Redesigning a nanobody against a bacterial SnoaL-like protein

The target was a bacterial SnoaL-like domain-containing protein: MTDAFPLPTRPEDIIPSLVDRFNSGDVRNQMALYAPDAVFVANDGRVITDHEEIASIIGRDIKLGLPLKTNVRHVFVGGDTAQIIVDWSIEGKGPDGKEIRLGGSACDIARRGADGFWRYIIDNNQGTAVRQPA

The starting binder was this nanobody, numbered sequentially rather than by an antibody scheme: EVQLAESGGGLVEPGGSLRLSCAASGRDFDLYDMGWGRQAPGKQRELVATIYWDGVTKYVDSVKGRFTISRDNAKNTVYLQMNSLKPEDTAVYYCNARFGTISRPLEESWGQGTQVTVSS

Co-folded model of the target and the binder:
Amino acid sequence: MTDAFPLPTRPEDIIPSLVDRFNSGDVRNQMALYAPDAVFVANDGRVITDHEEIASIIGRDIKLGLPLKTNVRHVFVGGDTAQIIVDWSIEGKGPDGKEIRLGGSACDIARRGADGFWRYIIDNNQGTAVRQPA
Amino acid sequence: EVQLAESGGGLVEPGGSLRLSCAASGRDFDLYDMGWGRQAPGKQRELVATIYWDGVTKYVDSVKGRFTISRDNAKNTVYLQMNSLKPEDTAVYYCNARFGTISRPLEESWGQGTQVTVSS
């Protein structure tokens, strides 16, 4: 059976692939887009390298059952590296009926592997936002 | 914020076993990653076992194969089964809870600790 979520072969396909994987409801589909050495920049600025912890963080937002929406501003490519500037949001009514409104403007980095596929290297979903460690 | 209460520590002979329990209070226990850390006198606290909210487990090498972490989401409880105990396992053992989302700061809580002593 073919892979329901093929890896992107072009840098502009990265965010559409991420959106489809997030909206599948299974965080493992999204984690497959991450290179083995990929990192996640937490809201407080900590850099997380443990992929199970990354999966826990992202999985909690997936569990809200609300769609991830994106507006790609820029995809800048230098060699085998892409910088992606993308606005994202997760919005709708939560289980208690209160409005949920999550979002940010990400500055993500992806890398083209030797196999020709693009994968996330740095997931920096808050981009240039000022972070103060606790 | 989650509150954590450990129990099950004690004195045990080398090669023996203990089972630690951690009762968690607060909402949304099933969304937390849970763990056990330990601190021997004069040493830094080290996280030795983690059970993620999806059930995946992770251990440091020094306890792998001897310790087993598990959780019961219906009882808001996490356990550490410690087998083949060695004197170097002597420490205060602390329950750990971690939570984070894409848009929220990471949170970490520790319990008060329970003493485990391994000696003849």

Every structure and binding effect described here was predicted by computation, not measured.

The first variant carried Y52R in the binder's CDR2, and next to the starting design, which served as the reference, it was predicted to bind worse. The tyrosine had hydrogen-bonded to target D50 and rested against E52 and E53. Arginine formed a salt bridge with E52 and touched S56, but gave up the other tyrosine contacts. Even on this acidic patch, a positive charge seemed a poor trade for the ring and its hydroxyl.

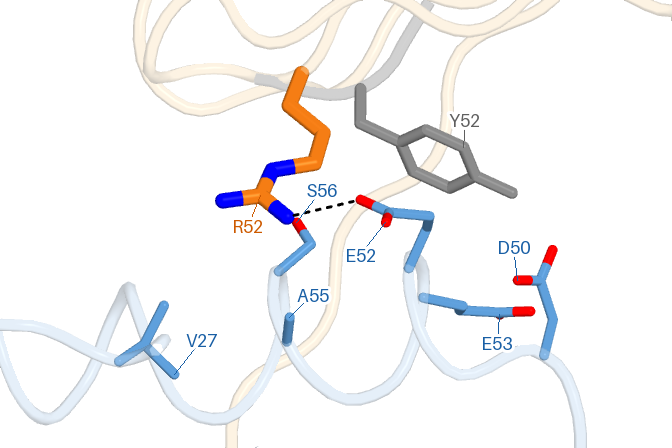
Y52R near target D50, E52, E53 and S56, with the old side chain in gray, the new one in orange and target residues in blue. These views use one predicted model apiece and draw its polar contacts as dashes; the text follows the consensus of the predictions, so the two can differ.

With L31Y in CDR1, the modelled complex weakened. The backbone at this position kept its hydrogen bond to target R60, and the larger ring reached target K63 and P95. Nearby, however, binder W53 lost its hydrogen bond to target S56. The added bulk may have been hard to accommodate, though the contacts did not settle the cause.

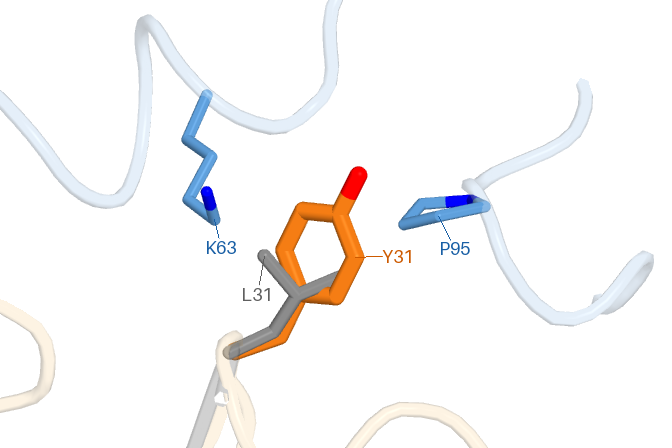
L31Y beside target K63 and P95, with the old binder laid onto the new pose.

As a result of L106S in CDR3, a great deal of predicted affinity was lost. Leucine had nestled among target A42, R46, I48 and I57, a largely nonpolar spot where strand residues meet a helix. Serine only grazed A42, D44 and R46. It was probably too short and polar to cover the isoleucines, and new packing by binder T101 and I102 did not compensate.

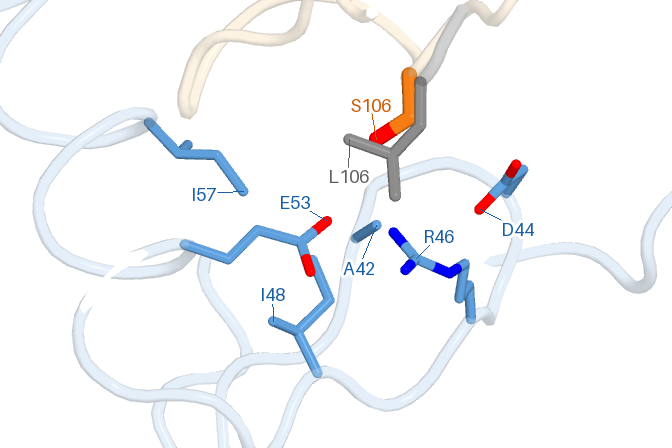
L106S among target A42, D44, R46, I48 and I57.

Next came V56I in CDR2, and computed affinity held about steady. Valine and isoleucine each leaned on target E52, so the extra carbon apparently found nothing new to do. The reference kept its valine.

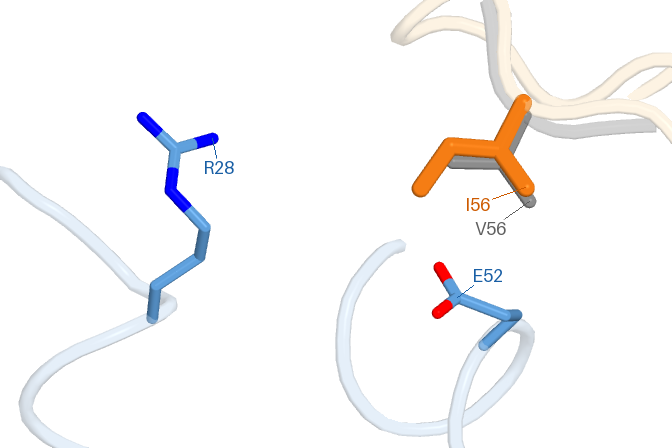
V56I near target R28 and E52.

Compared with the reference, the G100D variant was expected to bind worse. This CDR3 glycine hydrogen-bonded to target R60 through its backbone. Aspartate kept that bond, formed a salt bridge with target R46 and touched I57, but it also sat close to the negative charge of E53. Binder Y52 lost its bond to target D50, and binder R98 ended up near the like-charged R46. Fitting a side chain here seemed to cost more than the salt bridge returned.

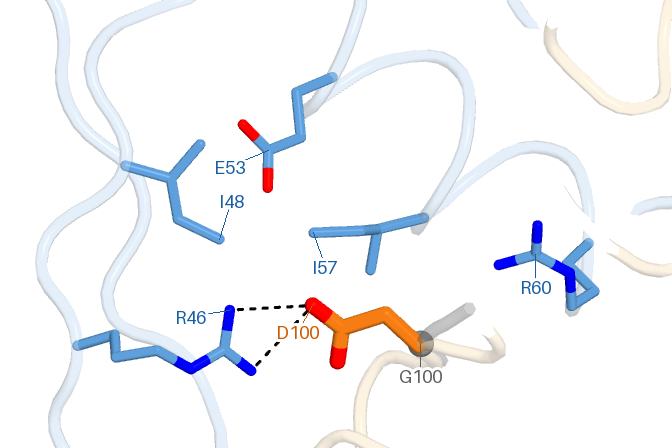
G100D among target R46, E53, I57 and R60.

Owing to L106M, the predicted complex became weaker. Methionine still reached target I48 and I57, but lacked leucine's contacts with A42 and R46. The penalty was smaller than with serine, suggesting that nonpolar character mattered at this site and that leucine's branched shape filled it more fully.

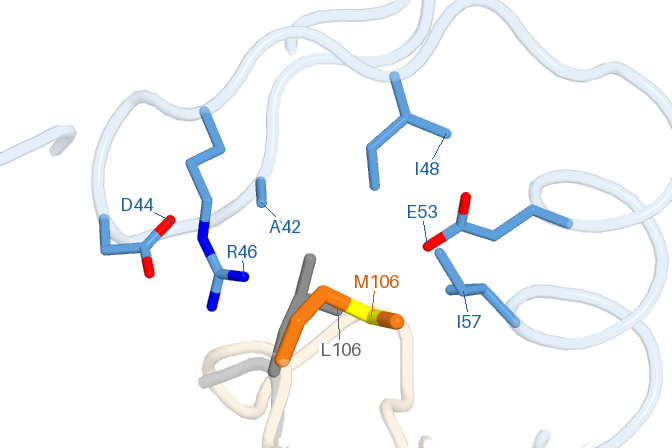
L106M near target A42, R46, I48 and I57.

The R98N swap in CDR3 brought a loss of predicted affinity. Arginine had formed a salt bridge with target E53, whereas the shorter, neutral asparagine merely brushed R60. The pose shifted as well: binder D33 lost its hydrogen bond to target S56, and binder Y52 switched its own from D50 to E53. The salt bridge had probably helped hold the nanobody in place along the helix.

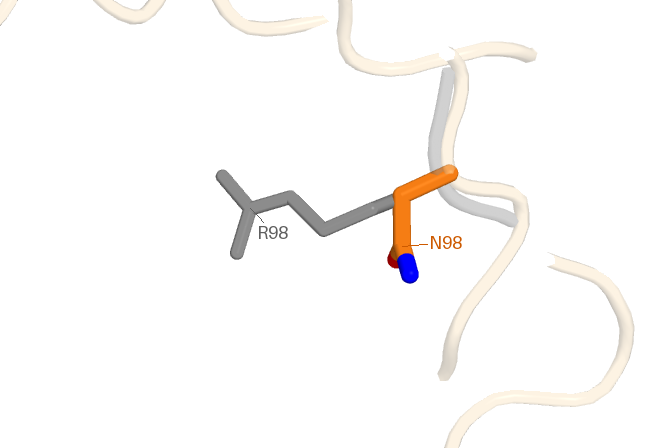
R98N with the old binder laid onto the new pose, and no target residue close enough to be drawn.

Then came T101Y, also in CDR3, and computed affinity improved. Threonine had touched only target R60. Tyrosine kept that contact and spread across the target's D61, L64, I100 and L102, so the likely benefit was a broad ring covering nonpolar surface that threonine could not reach. The pose moved too. Binder Y52 traded its hydrogen bond from target D50 to E53, and binder D54 gained a bond to target S56 while binder D33 lost one. This variant became the reference.

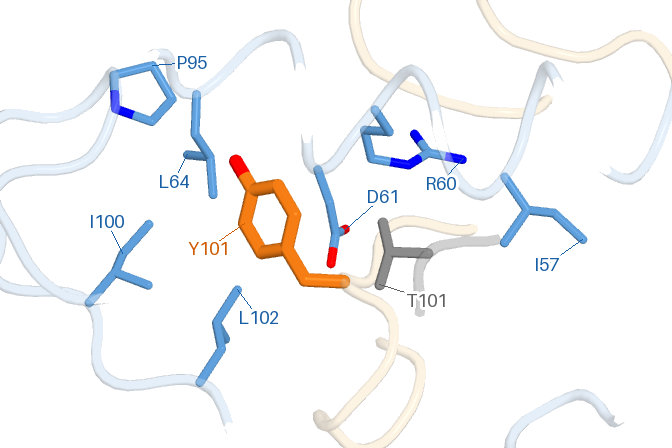
T101Y beside target R60, D61, L64, I100 and L102.

Next to this new reference, a variant carrying Y52R was predicted to bind far worse. Tyrosine had been hydrogen-bonding to target E53 and lying against E53 and S56. With arginine, the complex could not be modelled reliably, so there were no new contacts to interpret. The result agreed with the earlier hint that opposite charge could not stand in for the ring.

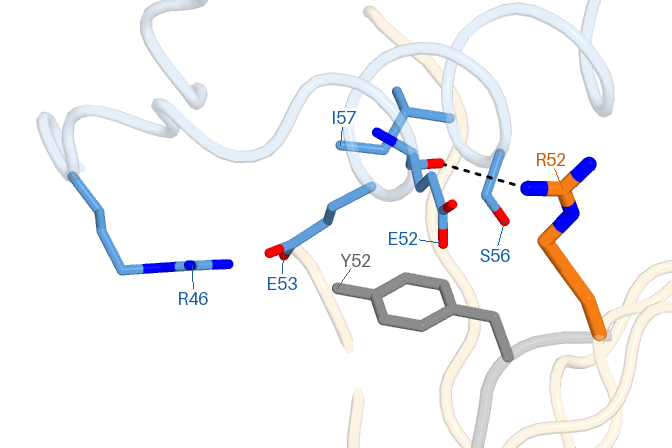
Y52R near target E52, E53, S56 and I57.

With Y101H, the modelled complex weakened sharply. Histidine stayed against target R60 and D61 and even added a hydrogen bond to D61, but it lost the target's L64, I100 and L102. Binder K58 also lost a salt bridge with target E53. Like threonine, the smaller and more polar ring fell short of the nonpolar patch, which suggested that covering it was tyrosine's real contribution.

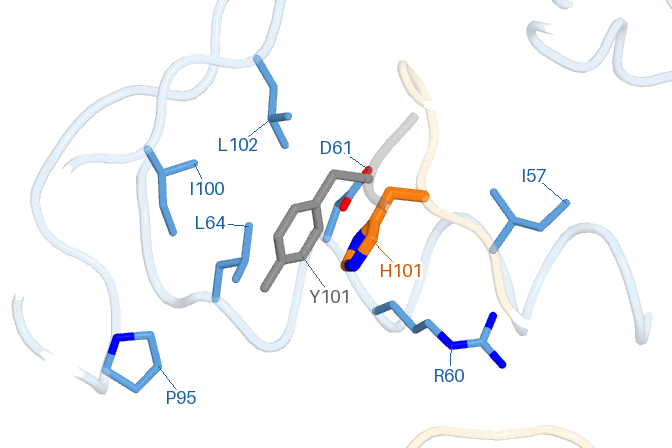
Y101H beside target R60, D61, L64, I100 and L102.

As a result of D54L in CDR2, predicted affinity was gained. Aspartate had hydrogen-bonded to target S56, while leucine settled against neighboring A55. Around it, binder D33 recovered its bond to S56, and binder Y52 returned to target D50 and E52, letting go of its bond to E53. A nonpolar side chain plausibly suited alanine's methyl group and left S56 free for another partner. The swap joined T101Y in the reference.

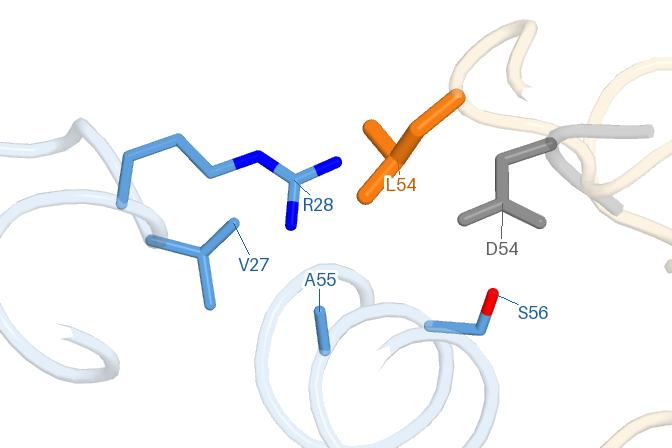
D54L near target R28, A55 and S56.

Y52V followed, and computed affinity fell steeply. Valine touched only target S56, abandoning tyrosine's hydrogen bond to D50 and its packing against E52 and E53. Over in CDR3, binder L106 also came away from target A42 and I57. With both a long charged residue and a short nonpolar one faring worse, the position appeared to need tyrosine's pairing of a flat ring and a polar tip.

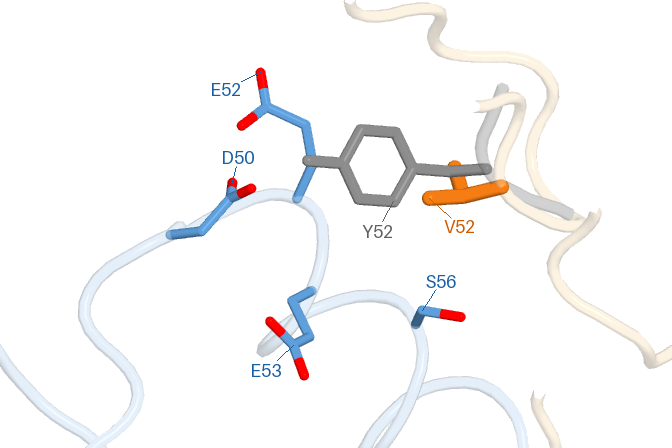
Y52V near target D50, E52, E53 and S56.

Set against the reference, the D33E variant was expected to bind much worse. This CDR1 aspartate had hydrogen-bonded to target S56 and formed a salt bridge with R60, a turn further along the helix. Glutamate offered the same charge on a chain one carbon longer, yet yielded no trustworthy model of the complex. The site probably demanded a precise reach, although there was no dependable structure to confirm that.

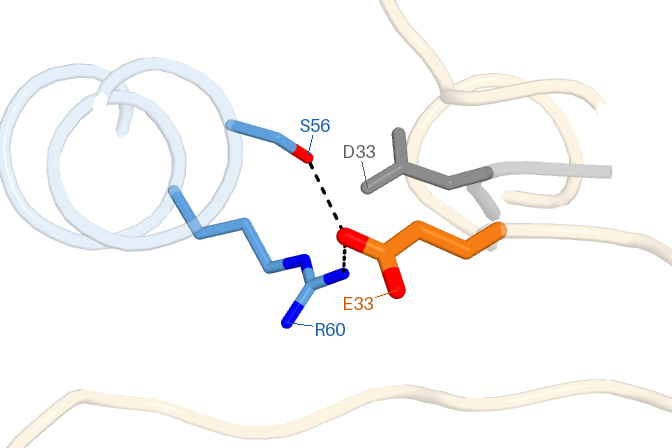
D33E beside target S56 and R60.

Owing to L31Y, now made on the updated reference, the predicted complex weakened greatly. Leucine and tyrosine both made the backbone bond to target R60 and both touched K63. Binder L54 lost its contact with target A55, while binder W53 gained a hydrogen bond to S56, the bond it had lost in the earlier L31Y variant. That bond therefore could not explain both results. The ring may have unsettled neighboring CDR2, but the contacts did not account for so large a drop.

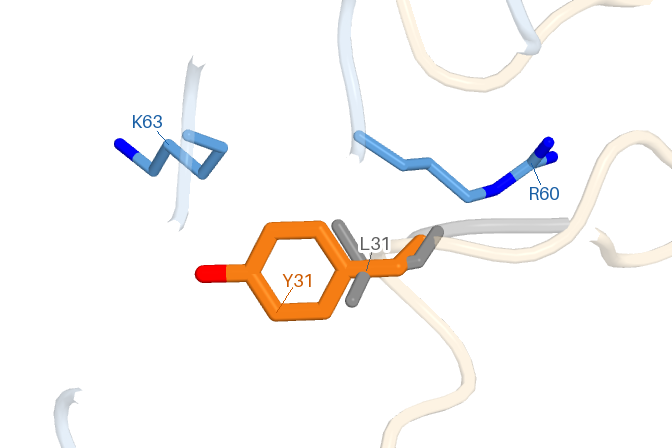
L31Y beside target R60 and K63.

The L54N swap led to a large loss of predicted affinity. Asparagine left target A55 and hydrogen-bonded to S56, much as aspartate had. Binder Y52 lost its bond to target D50, binder R98 its salt bridge with E53, and binder L106 its contact with A42. Since a neutral polar residue also trailed leucine, the earlier gain probably came from nonpolar packing rather than simply from removing a negative charge.

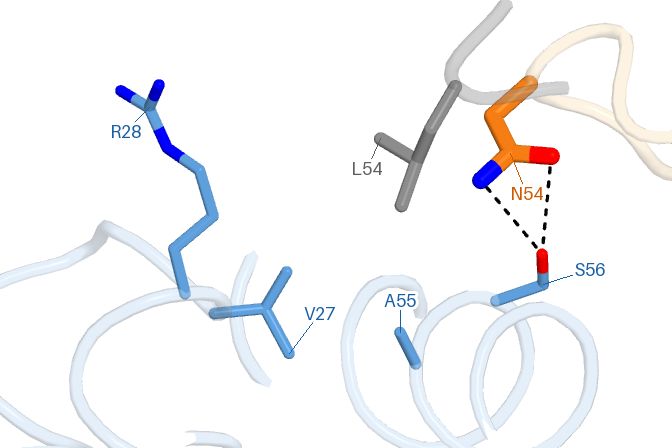
L54N near target R28, A55 and S56.

Next was R104K in CDR3, with computed affinity essentially maintained. Arginine and lysine both lay against target L102, and neither formed a salt bridge. A long side chain seemed sufficient here, whichever basic group it ended in. Arginine stayed in the reference.

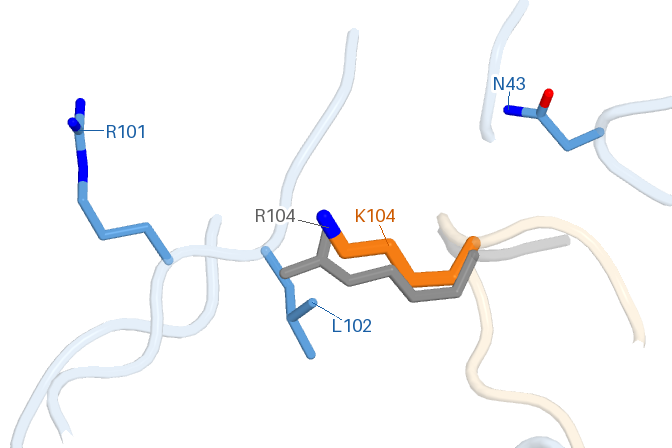
R104K near target N43, R101 and L102.

Relative to the reference, the G100L variant was predicted to bind far worse. Glycine had supplied a backbone hydrogen bond to target R60, and with leucine no credible binding arrangement emerged. Taken with G100D, this suggested that the loop had little room for a side chain here, or needed a backbone shape that glycine adopts most easily.

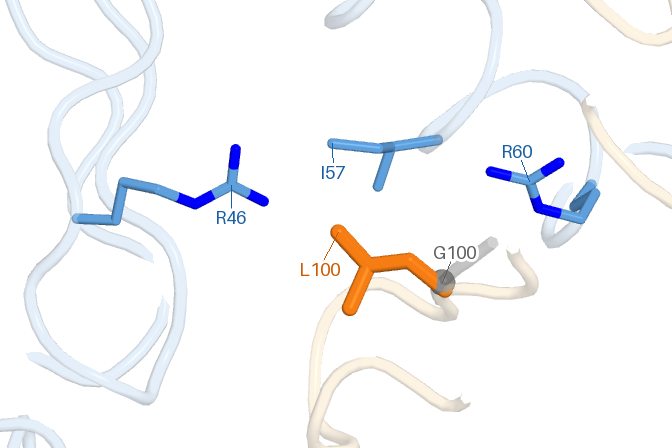
G100L among target R46, I57 and R60.

With F99E in CDR3, the modelled complex lost strength. Phenylalanine had rested against target R60, and glutamate did too, without forming the salt bridge its charge might suggest. Further along the loop, binder Y101 lost target L64, binder I102 lost target F40, and binder R104 lost target L102. The ring may have both offered arginine a flat surface and helped keep CDR3 seated.

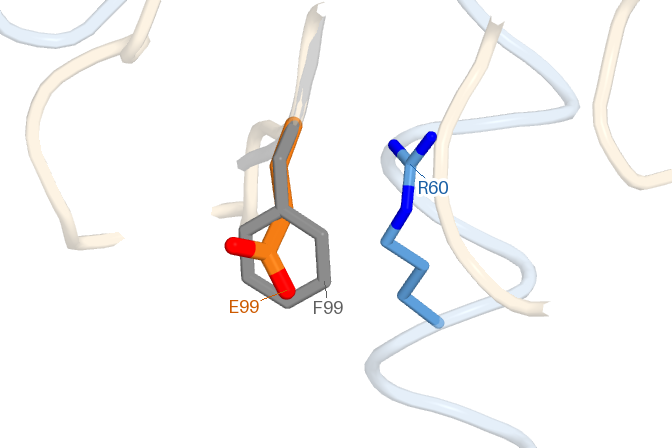
F99E beside target R60.

The best design overall carried D54L and T101Y. It was predicted to bind far better than the starting nanobody, with a confidently modelled interface.

Its sequence was: EVQLAESGGGLVEPGGSLRLSCAASGRDFDLYDMGWGRQAPGKQRELVATIYWLGVTKYVDSVKGRFTISRDNAKNTVYLQMNSLKPEDTAVYYCNARFGYISRPLEESWGQGTQVTVSS

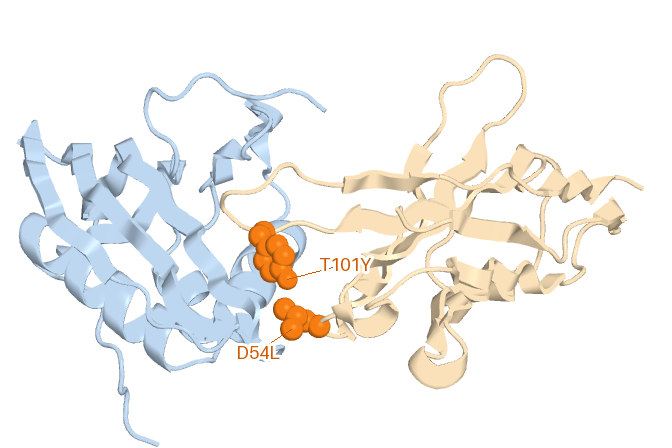
The whole final complex, with the target in pale blue, the binder in pale orange and the side chains that differ from the start as orange spheres.

For this target, the predictions favored a binder that gripped the helix running from E52 to L64 with well-placed polar groups. Target R60 was the hub, taking a salt bridge from a short acid at binder position 33, backbone hydrogen bonds from L31 and G100, and aromatic packing from F99. Toward the acidic end, the models preferred tyrosine at binder position 52 for target D50, E52 and E53, and arginine at 98 for E53.

Around that grip, the predictions favored nonpolar side chains of the right size: leucine at binder position 54 for target A55, tyrosine at 101 to reach L64, and a branched leucine at 106 for A42 and I57. Binder W53 lay along the helix and binder I102 sat against target F40, I58 and W88, but neither was varied, so their importance rested on contacts alone. Binder positions 56 and 104 tolerated conservative swaps.

The predictions argued against replacing the binder's glycine at 100, lengthening the acid at 33 or putting a ring at 31. They also disfavored trading well-fitted packing for a salt bridge or hydrogen bond, which lowered predicted affinity at binder positions 52, 54 and 101.